# Side-chain changes in a minibinder against a rhamnosyl O-methyltransferase

The target is a rhamnosyl O-methyltransferase from Mycobacterium bovis. The site consists mainly of a short helical stretch and several loops, which present hydrophobic side chains alongside polar and charged groups.

Target sequence: EEYHKWYYGNLVWTKTTYMGINCWKSVSDMWNYQEILSELQPSLVIEFGTRYGGSAVYFANIMRQIGQPFKVLTVDNSHKALDPRARREPDVLFVESSSTDPAIAEQIQRLKNEYPGKIFAILDSDHSMNHVLAEMKLLRPLLSAGDYLVVEDSNINGHPVLPGFGPGPYEAIEAYEDEFPNDYKHDAERENKFGWTSAPNGFLIRN

Starting binder, 67 residues: HTPYYPILMAMSRSQLEALAHELLILFQRGENALARSDGSDDERDQAIEETMRRLAEIIDDINELLQ

The binder meets the site chiefly through its second helix, with support from the following loop and the third helix. All structures and effects described here come from structure prediction, and none was measured in a binding experiment. Each step makes one or more changes to the parent sequence, meaning the best binder so far.

## The second helix and the loop that follows

Step 1 puts tyrosine in place of Gly39, and predicted affinity falls. In the parent sequence, the backbone of this loop glycine hydrogen-bonds to the target's Lys80. The tyrosine cannot be placed reliably, so its contacts are unknown, but the loop may need the small size or backbone freedom of glycine. Gly39 stays.

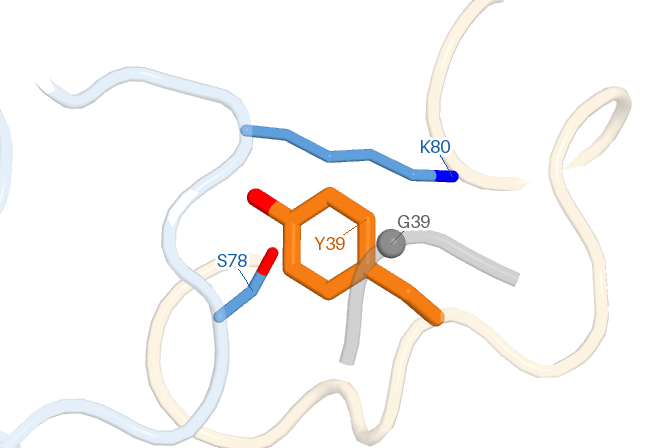
Tyrosine (orange) in place of Gly39 (gray), with the target's Ser78 and Lys80 in blue. Each close-up shows one of several predicted models, with close polar atoms joined by dashes; the description keeps to bonds found in a majority of the models.

Step 2 combines asparagine in place of His21, valine in place of Gln28 and aspartate in place of Thr51. Predicted affinity rises. Asn21 keeps the hydrogen bond to the target's Pro163 backbone but leaves its Leu162. Val28 gives up a hydrogen bond to the target's Tyr8 and rests against its Trp13, as well as Leu162 and Phe165. The binder's Leu24 and Ile25 also gain contacts on this patch, while position 51 has no lasting partner. Better hydrophobic packing is a plausible cause, though this step cannot separate the changes. All three are carried forward.

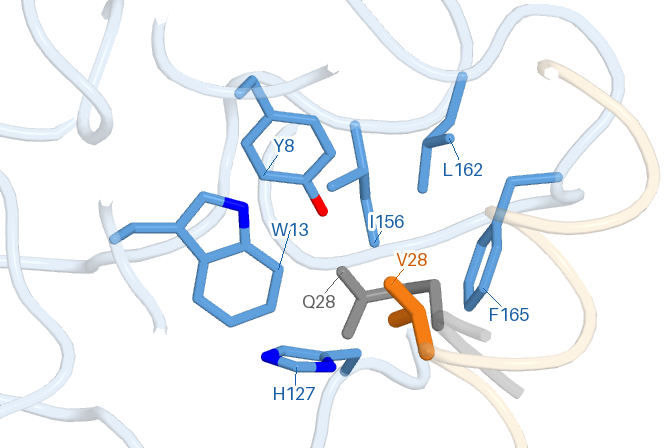
Valine in place of Gln28, with target residues including Tyr8, Trp13, Leu162 and Phe165.

With histidine in place of Val28 in step 3, predicted affinity falls. The histidine hydrogen-bonds to the target's Tyr8 and His127, but loses valine's contact with Trp13, and the binder's Leu24 separates from target Leu162. The new bonds probably do not repay the cost of burying a larger, polar group among hydrophobic neighbors. Valine is retained.

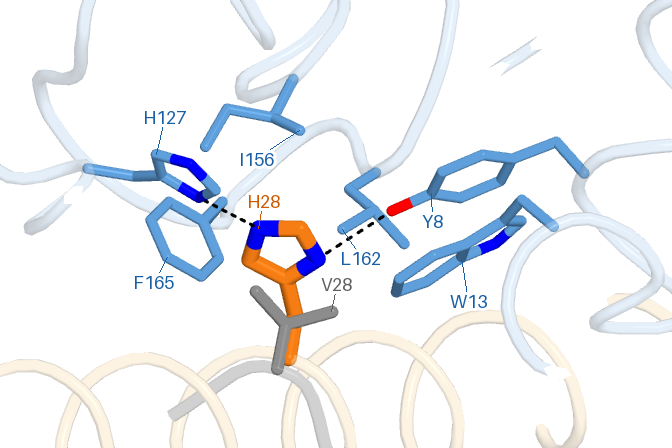
Histidine in place of Val28, among the target's Tyr8, Trp13, His127, Ile156, Leu162 and Phe165.

Step 4 tries isoleucine in place of Asn32, and predicted affinity drops. The asparagine hydrogen-bonds to both the backbone and the side chain of the target's His127. Isoleucine lies against that histidine and target Phe165, but its side chain cannot form hydrogen bonds, which likely explains the loss. The change is discarded.

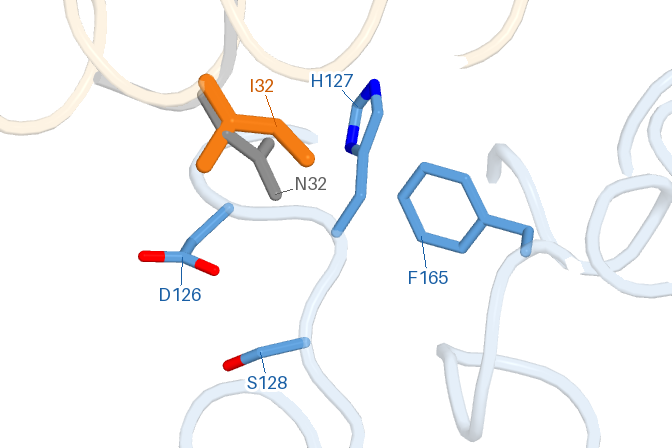
Isoleucine in place of Asn32, beside the target's Asp126, His127, Ser128 and Phe165.

In step 5, aspartate in place of Asn32 raises predicted affinity. Aspartate has nearly the shape of asparagine and preserves the bonds to the target's His127. A charged acceptor may strengthen them enough to outweigh the like charge of the target's nearby Asp126. Elsewhere, the binder's Glu31 takes over from Val28 against target Trp13, and Gly39 regains a bond to target Lys80 that lapsed in step 2. Asp32 joins the parent sequence.

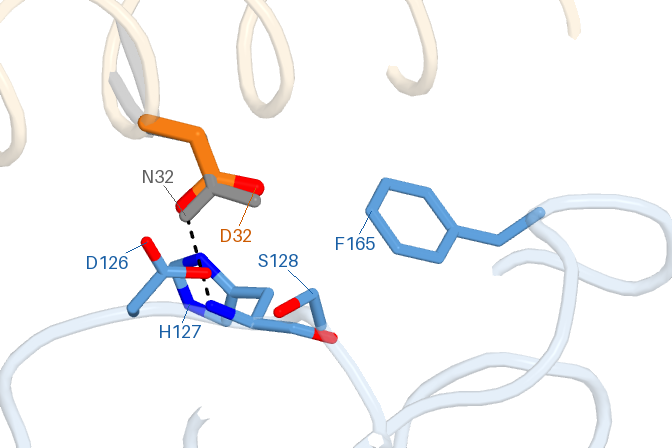
Aspartate in place of Asn32, beside the target's Asp126, His127, Ser128 and Phe165.

## The amino terminus and the rim

Step 6 places serine in place of Thr2, and predicted affinity holds steady. Neither residue makes lasting contact with the target from this terminal loop, so the missing methyl group appears to matter little. Threonine stays.

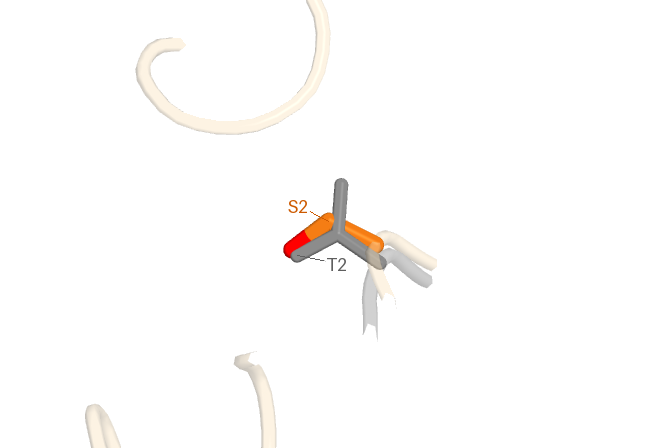
Serine in place of Thr2, with no target residue near enough to draw.

Asparagine in place of Ser37, in step 7, leaves predicted affinity about the same. Both small, neutral side chains only graze the target's Asn77 and Ser78, and the amide finds no new hydrogen bond. The parent sequence keeps serine.

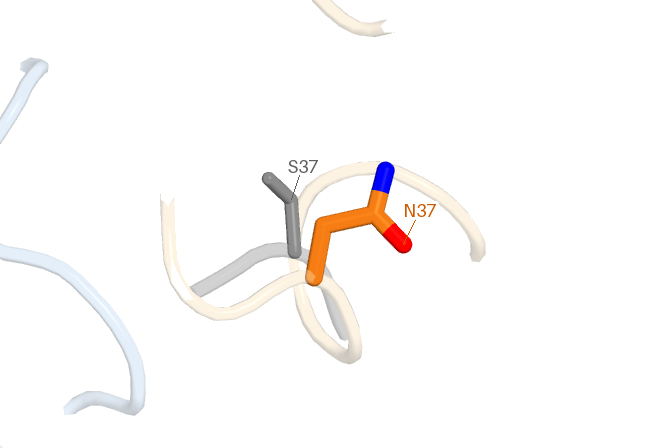
Asparagine in place of Ser37, with no target residue within drawing range.

## The hydrophobic patch and the surfaces around it

Step 8 introduces glutamine in place of Leu24, and predicted affinity falls. From the second helix, leucine bridges the target's Leu11 and Leu162. Glutamine still reaches Leu162 and hydrogen-bonds to the target's Gly9 backbone, but both it and the binder's Phe27 lose touch with Leu11. Nonpolar cover for that target leucine seems worth more than the new bond and the salt bridges that appear elsewhere. Leu24 is kept.

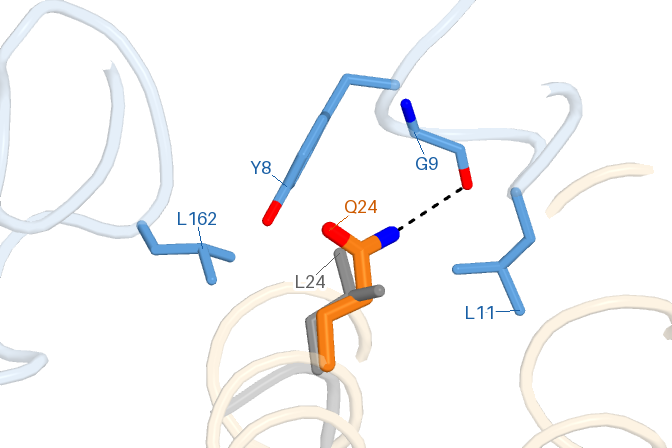
Glutamine in place of Leu24, with the target's Tyr8, Gly9, Leu11 and Leu162.

Step 9 brings lysine in place of Arg29, threonine in place of Asp51 and valine in place of Ile59. Predicted affinity is essentially unchanged. Lysine keeps arginine's bond to the backbone of the target's Phe165 and adds packing there. The shorter Val59 draws back from target Leu11, position 51 remains out of contact, and the binder's Glu31 loses its salt bridge to target Arg51. The effects may be small or may cancel, and none of the changes is adopted.

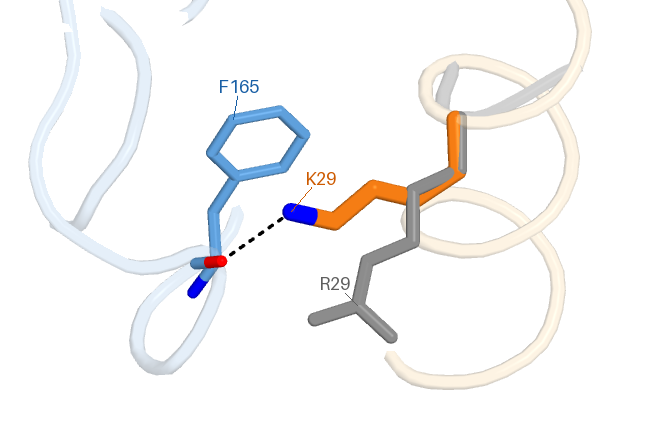
Lysine in place of Arg29, next to the target's Phe165.

In step 10, arginine in place of Met9, alanine in place of Arg44 and asparagine in place of Leu66 together leave predicted affinity level. These positions on the first and third helices have no stable target partner before or after, which probably explains their tolerance. The parent sequence stands.

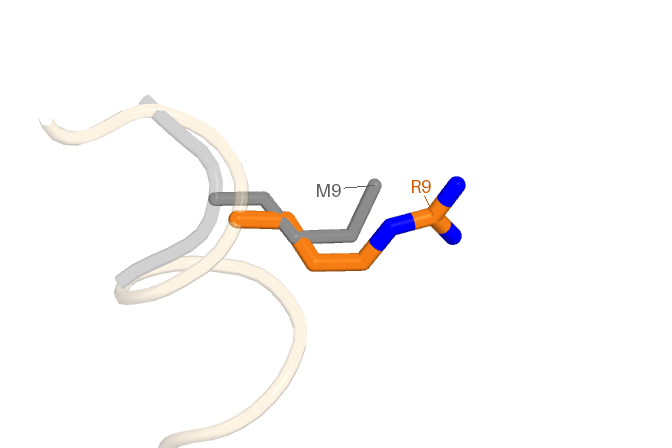
Arginine in place of Met9, with no target residue close enough to show.

Step 11 puts glutamate in place of Ala18, with no appreciable effect on predicted affinity. Although the position lies on the second helix, neither side chain engages the target. Alanine remains.

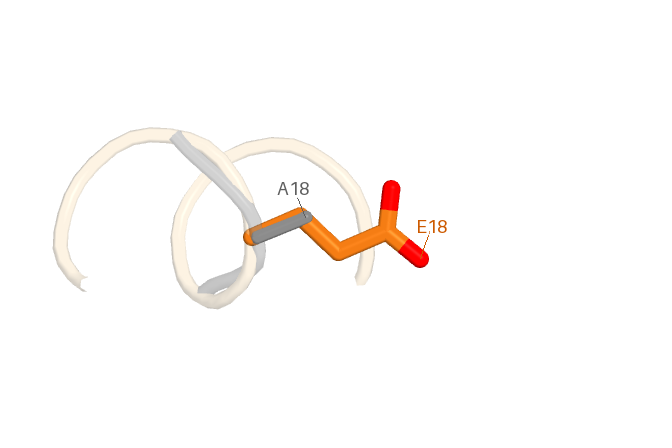
Glutamate in place of Ala18, with no target residue in drawing range.

## Along the contact face of the second helix

Step 12 combines phenylalanine in place of Ile25, tryptophan in place of Asp32 and valine in place of Ile59. Predicted affinity falls sharply. Phe25 and Val59 keep the partners of the residues they replace. Tryptophan spreads over the target's His127, Ile156 and Phe165 but forfeits the hydrogen bonds to His127. Further along, the binder's Asn21 loses target Pro163, and its Leu24 loses target Leu11. The bulky indole is the leading suspect, in keeping with step 4, although its share is not isolated. All three changes are dropped.

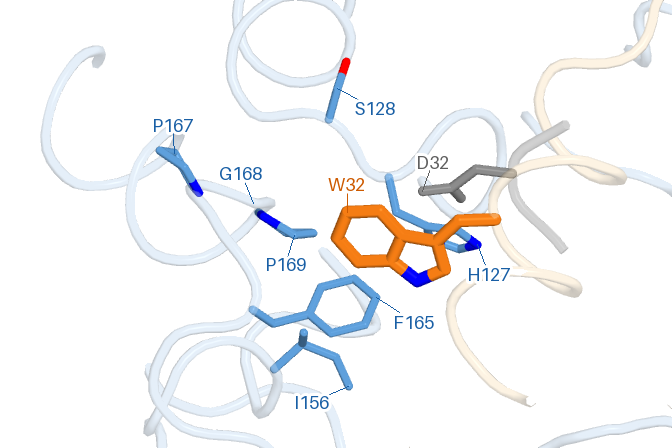
Tryptophan in place of Asp32, with target residues including His127, Ile156 and Phe165.

Step 13 uses arginine in place of Asn21, arginine in place of Leu24 and glutamine in place of Arg36, and the fall in predicted affinity is large. Arg21 touches the target's Pro163 without the former hydrogen bond. Arg24 bonds to the target's Gly9 backbone but abandons its Leu11 and Leu162, and the binder's Phe27 comes away from target Leu11 and Trp13. Neutral Gln36 cannot keep the salt bridge to target Asp126. Any of these losses could contribute, and the set is rejected.

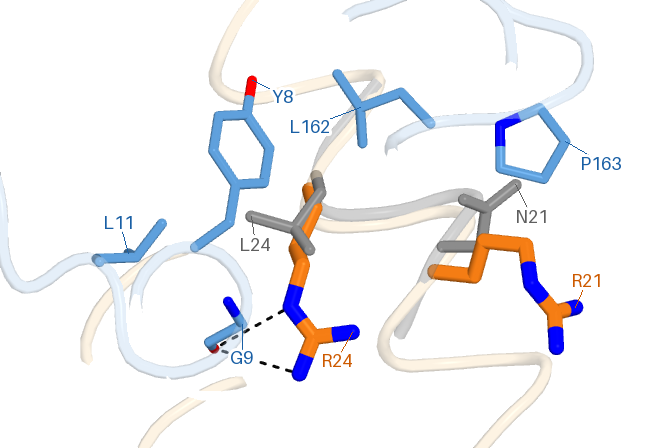
Arginine in place of both Leu24 and Asn21, with the target's Tyr8, Gly9, Leu11, Leu162 and Pro163.

With histidine back in place of Asn21 in step 14, predicted affinity hardly moves. Either residue touches the target's Pro163 and donates a hydrogen bond to its backbone. Position 21 therefore seems an unlikely source of the gain in step 2, leaving Val28 the most plausible contributor. Asn21 stays.

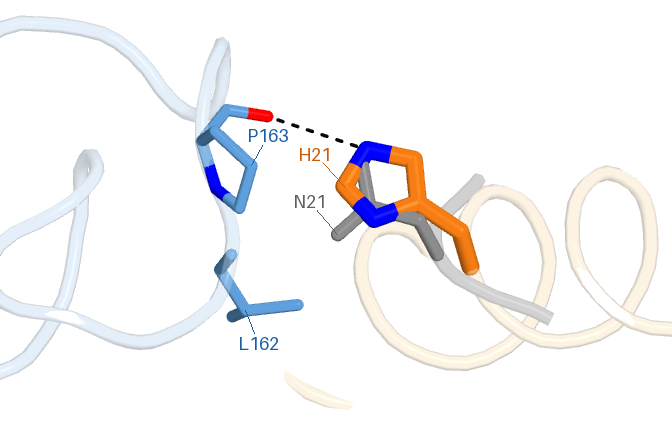
Histidine in place of Asn21, beside the target's Leu162 and Pro163.

## The connecting loop and the polar margins

Step 15 sets tyrosine in place of Leu34, histidine in place of Ala35 and glutamine in place of Ser37. Predicted affinity falls. Positions 34 and 37 still only skim the target, while His35 keeps a backbone bond to target Asn77 and adds a hydrogen bond to target Arg51. However, the binder's Gly39 loses its bond to target Lys80, and its Glu31 leaves target Trp13. Three larger side chains may crowd the end of the helix, though no single one can be blamed. None is kept.

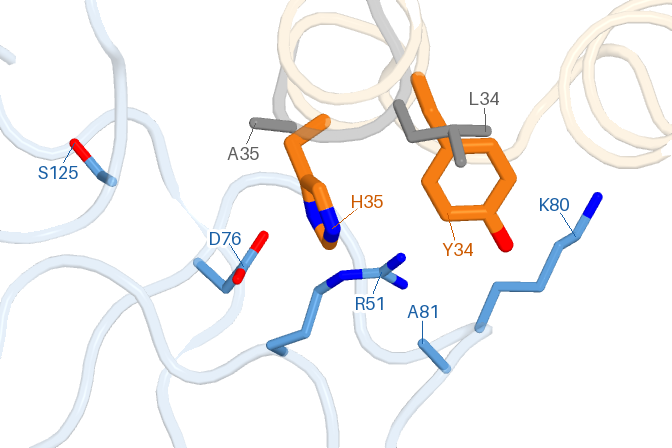
Histidine in place of Ala35 and tyrosine in place of Leu34, with target residues including Arg51, Lys80 and Ala81.

Step 16 has serine in place of Ala10, alanine in place of Gln46 and glutamate in place of Asp60, and predicted affinity stays about level. The first two positions lie off the interface. The longer Glu60 forms a salt bridge with the target's Lys15, which aspartate scarcely reaches. Ion pairs at an interface edge compete with water, which may be why no benefit shows. The parent sequence is unchanged.

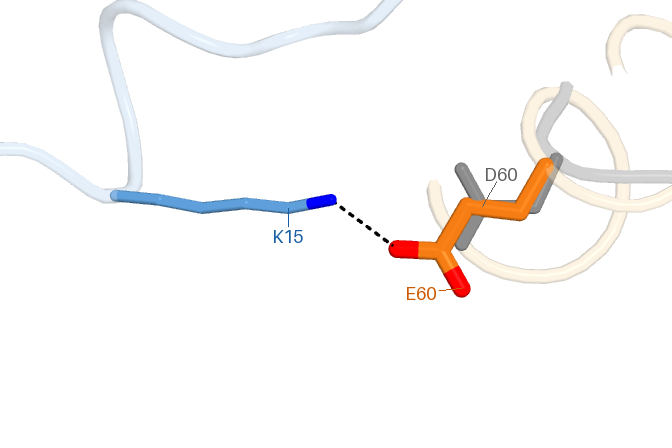
Glutamate in place of Asp60, with the target's Lys15.

In step 17, glutamate in place of Ser37 lowers predicted affinity. Glutamate makes fuller contact with the target's Asn77, but the backbone bond to target Lys80 shifts from the binder's Gly39 to Ser40, and its Glu31 loses target Trp13. Since asparagine is tolerated here, the extra length or charge may disturb the loop. Serine is retained.

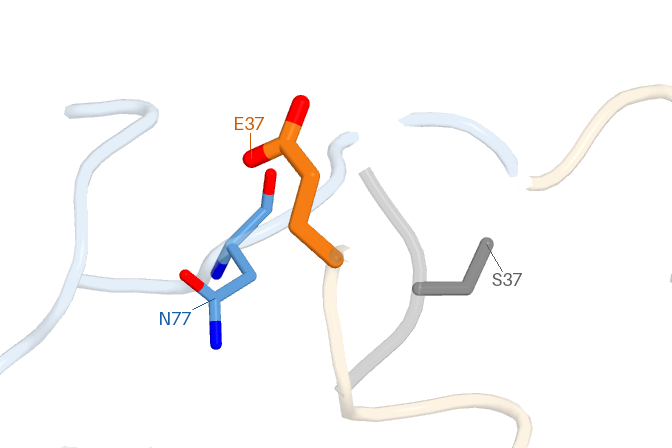
Glutamate in place of Ser37, next to the target's Asn77.

Step 18 combines alanine in place of Ile7, glutamate in place of Ser14 and lysine in place of Arg29. Predicted affinity rises slightly. Only Lys29 contacts the target, adding packing against Phe165 to the existing backbone bond, while the binder's Ile25 now reaches target Gly164. A closer fit to this loop could explain the gain, but the same lysine is part of the neutral step 9, so the credit is uncertain. All three changes enter the parent sequence.

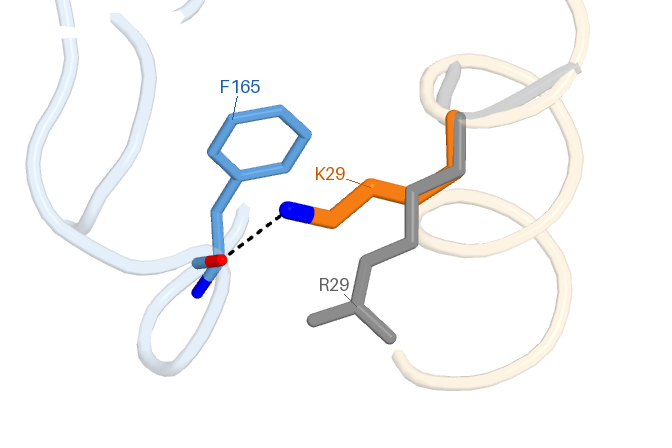
Lysine in place of Arg29, shown with the target's Phe165.

Step 19 tries arginine in place of Leu16, glutamine in place of Glu22 and glutamine in place of Glu31. Predicted affinity is about the same. Positions 16 and 22 have no regular target contact. Gln31 loses the salt bridge to the target's Arg51 yet still lies against its Trp13 and Trp24, suggesting that the charge is dispensable here. The changes are not carried forward.

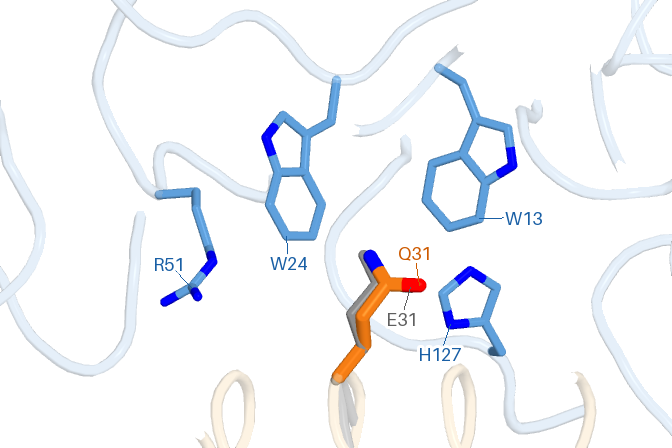
Glutamine in place of Glu31, with the target's Trp13, Trp24, Arg51 and His127.

## The interface as a whole

The best design is the one from step 18. It differs from the start at Ala7, Glu14, Asn21, Val28, Lys29, Asp32 and Asp51. Its predicted affinity is far higher than that of the starting binder, and its interface is modelled with confidence.

Final sequence: HTPYYPALMAMSREQLEALANELLILFVKGEDALARSDGSDDERDQAIEEDMRRLAEIIDDINELLQ

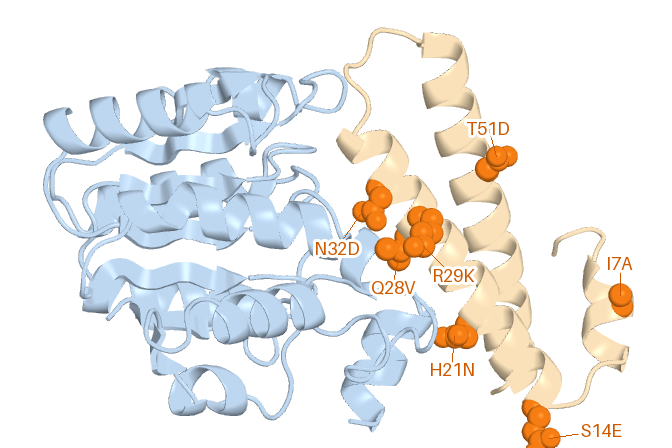
The final complex, with the target in pale blue, the binder in pale orange and the side chains that differ from the start as orange spheres.

The predictions favor a hydrophobic face on the binder's second helix, where Leu24, Ile25, Phe27 and Val28 together cover the target's Leu11, Trp13, Leu162 and Phe165. Beside this face, position 32 is best served by a short hydrogen-bonding side chain for the target's His127, with aspartate ahead of asparagine.

Polar contacts surround this center. Asparagine or histidine at binder position 21 and lysine or arginine at 29 bond to the target backbone at Pro163 and Phe165, respectively. The binder's Arg36 pairs with target Asp126, and its Gly39, Asp42 and Asp45 engage target Lys80. On the third helix, Ile59 and Asn63 meet the target's stretch from Gly9 to Leu11. Several of these supporting residues are never varied alone, so their individual worth is unknown.

The predictions argue against glutamine at binder position 24, histidine at 28, hydrophobic or bulky side chains at 32, glutamate at 37 and tyrosine at 39. Positions away from the target appear largely tolerant. Within the interface, they favor preserving the nonpolar packing and the bonds to the target's His127 over adding new polar contacts at their expense.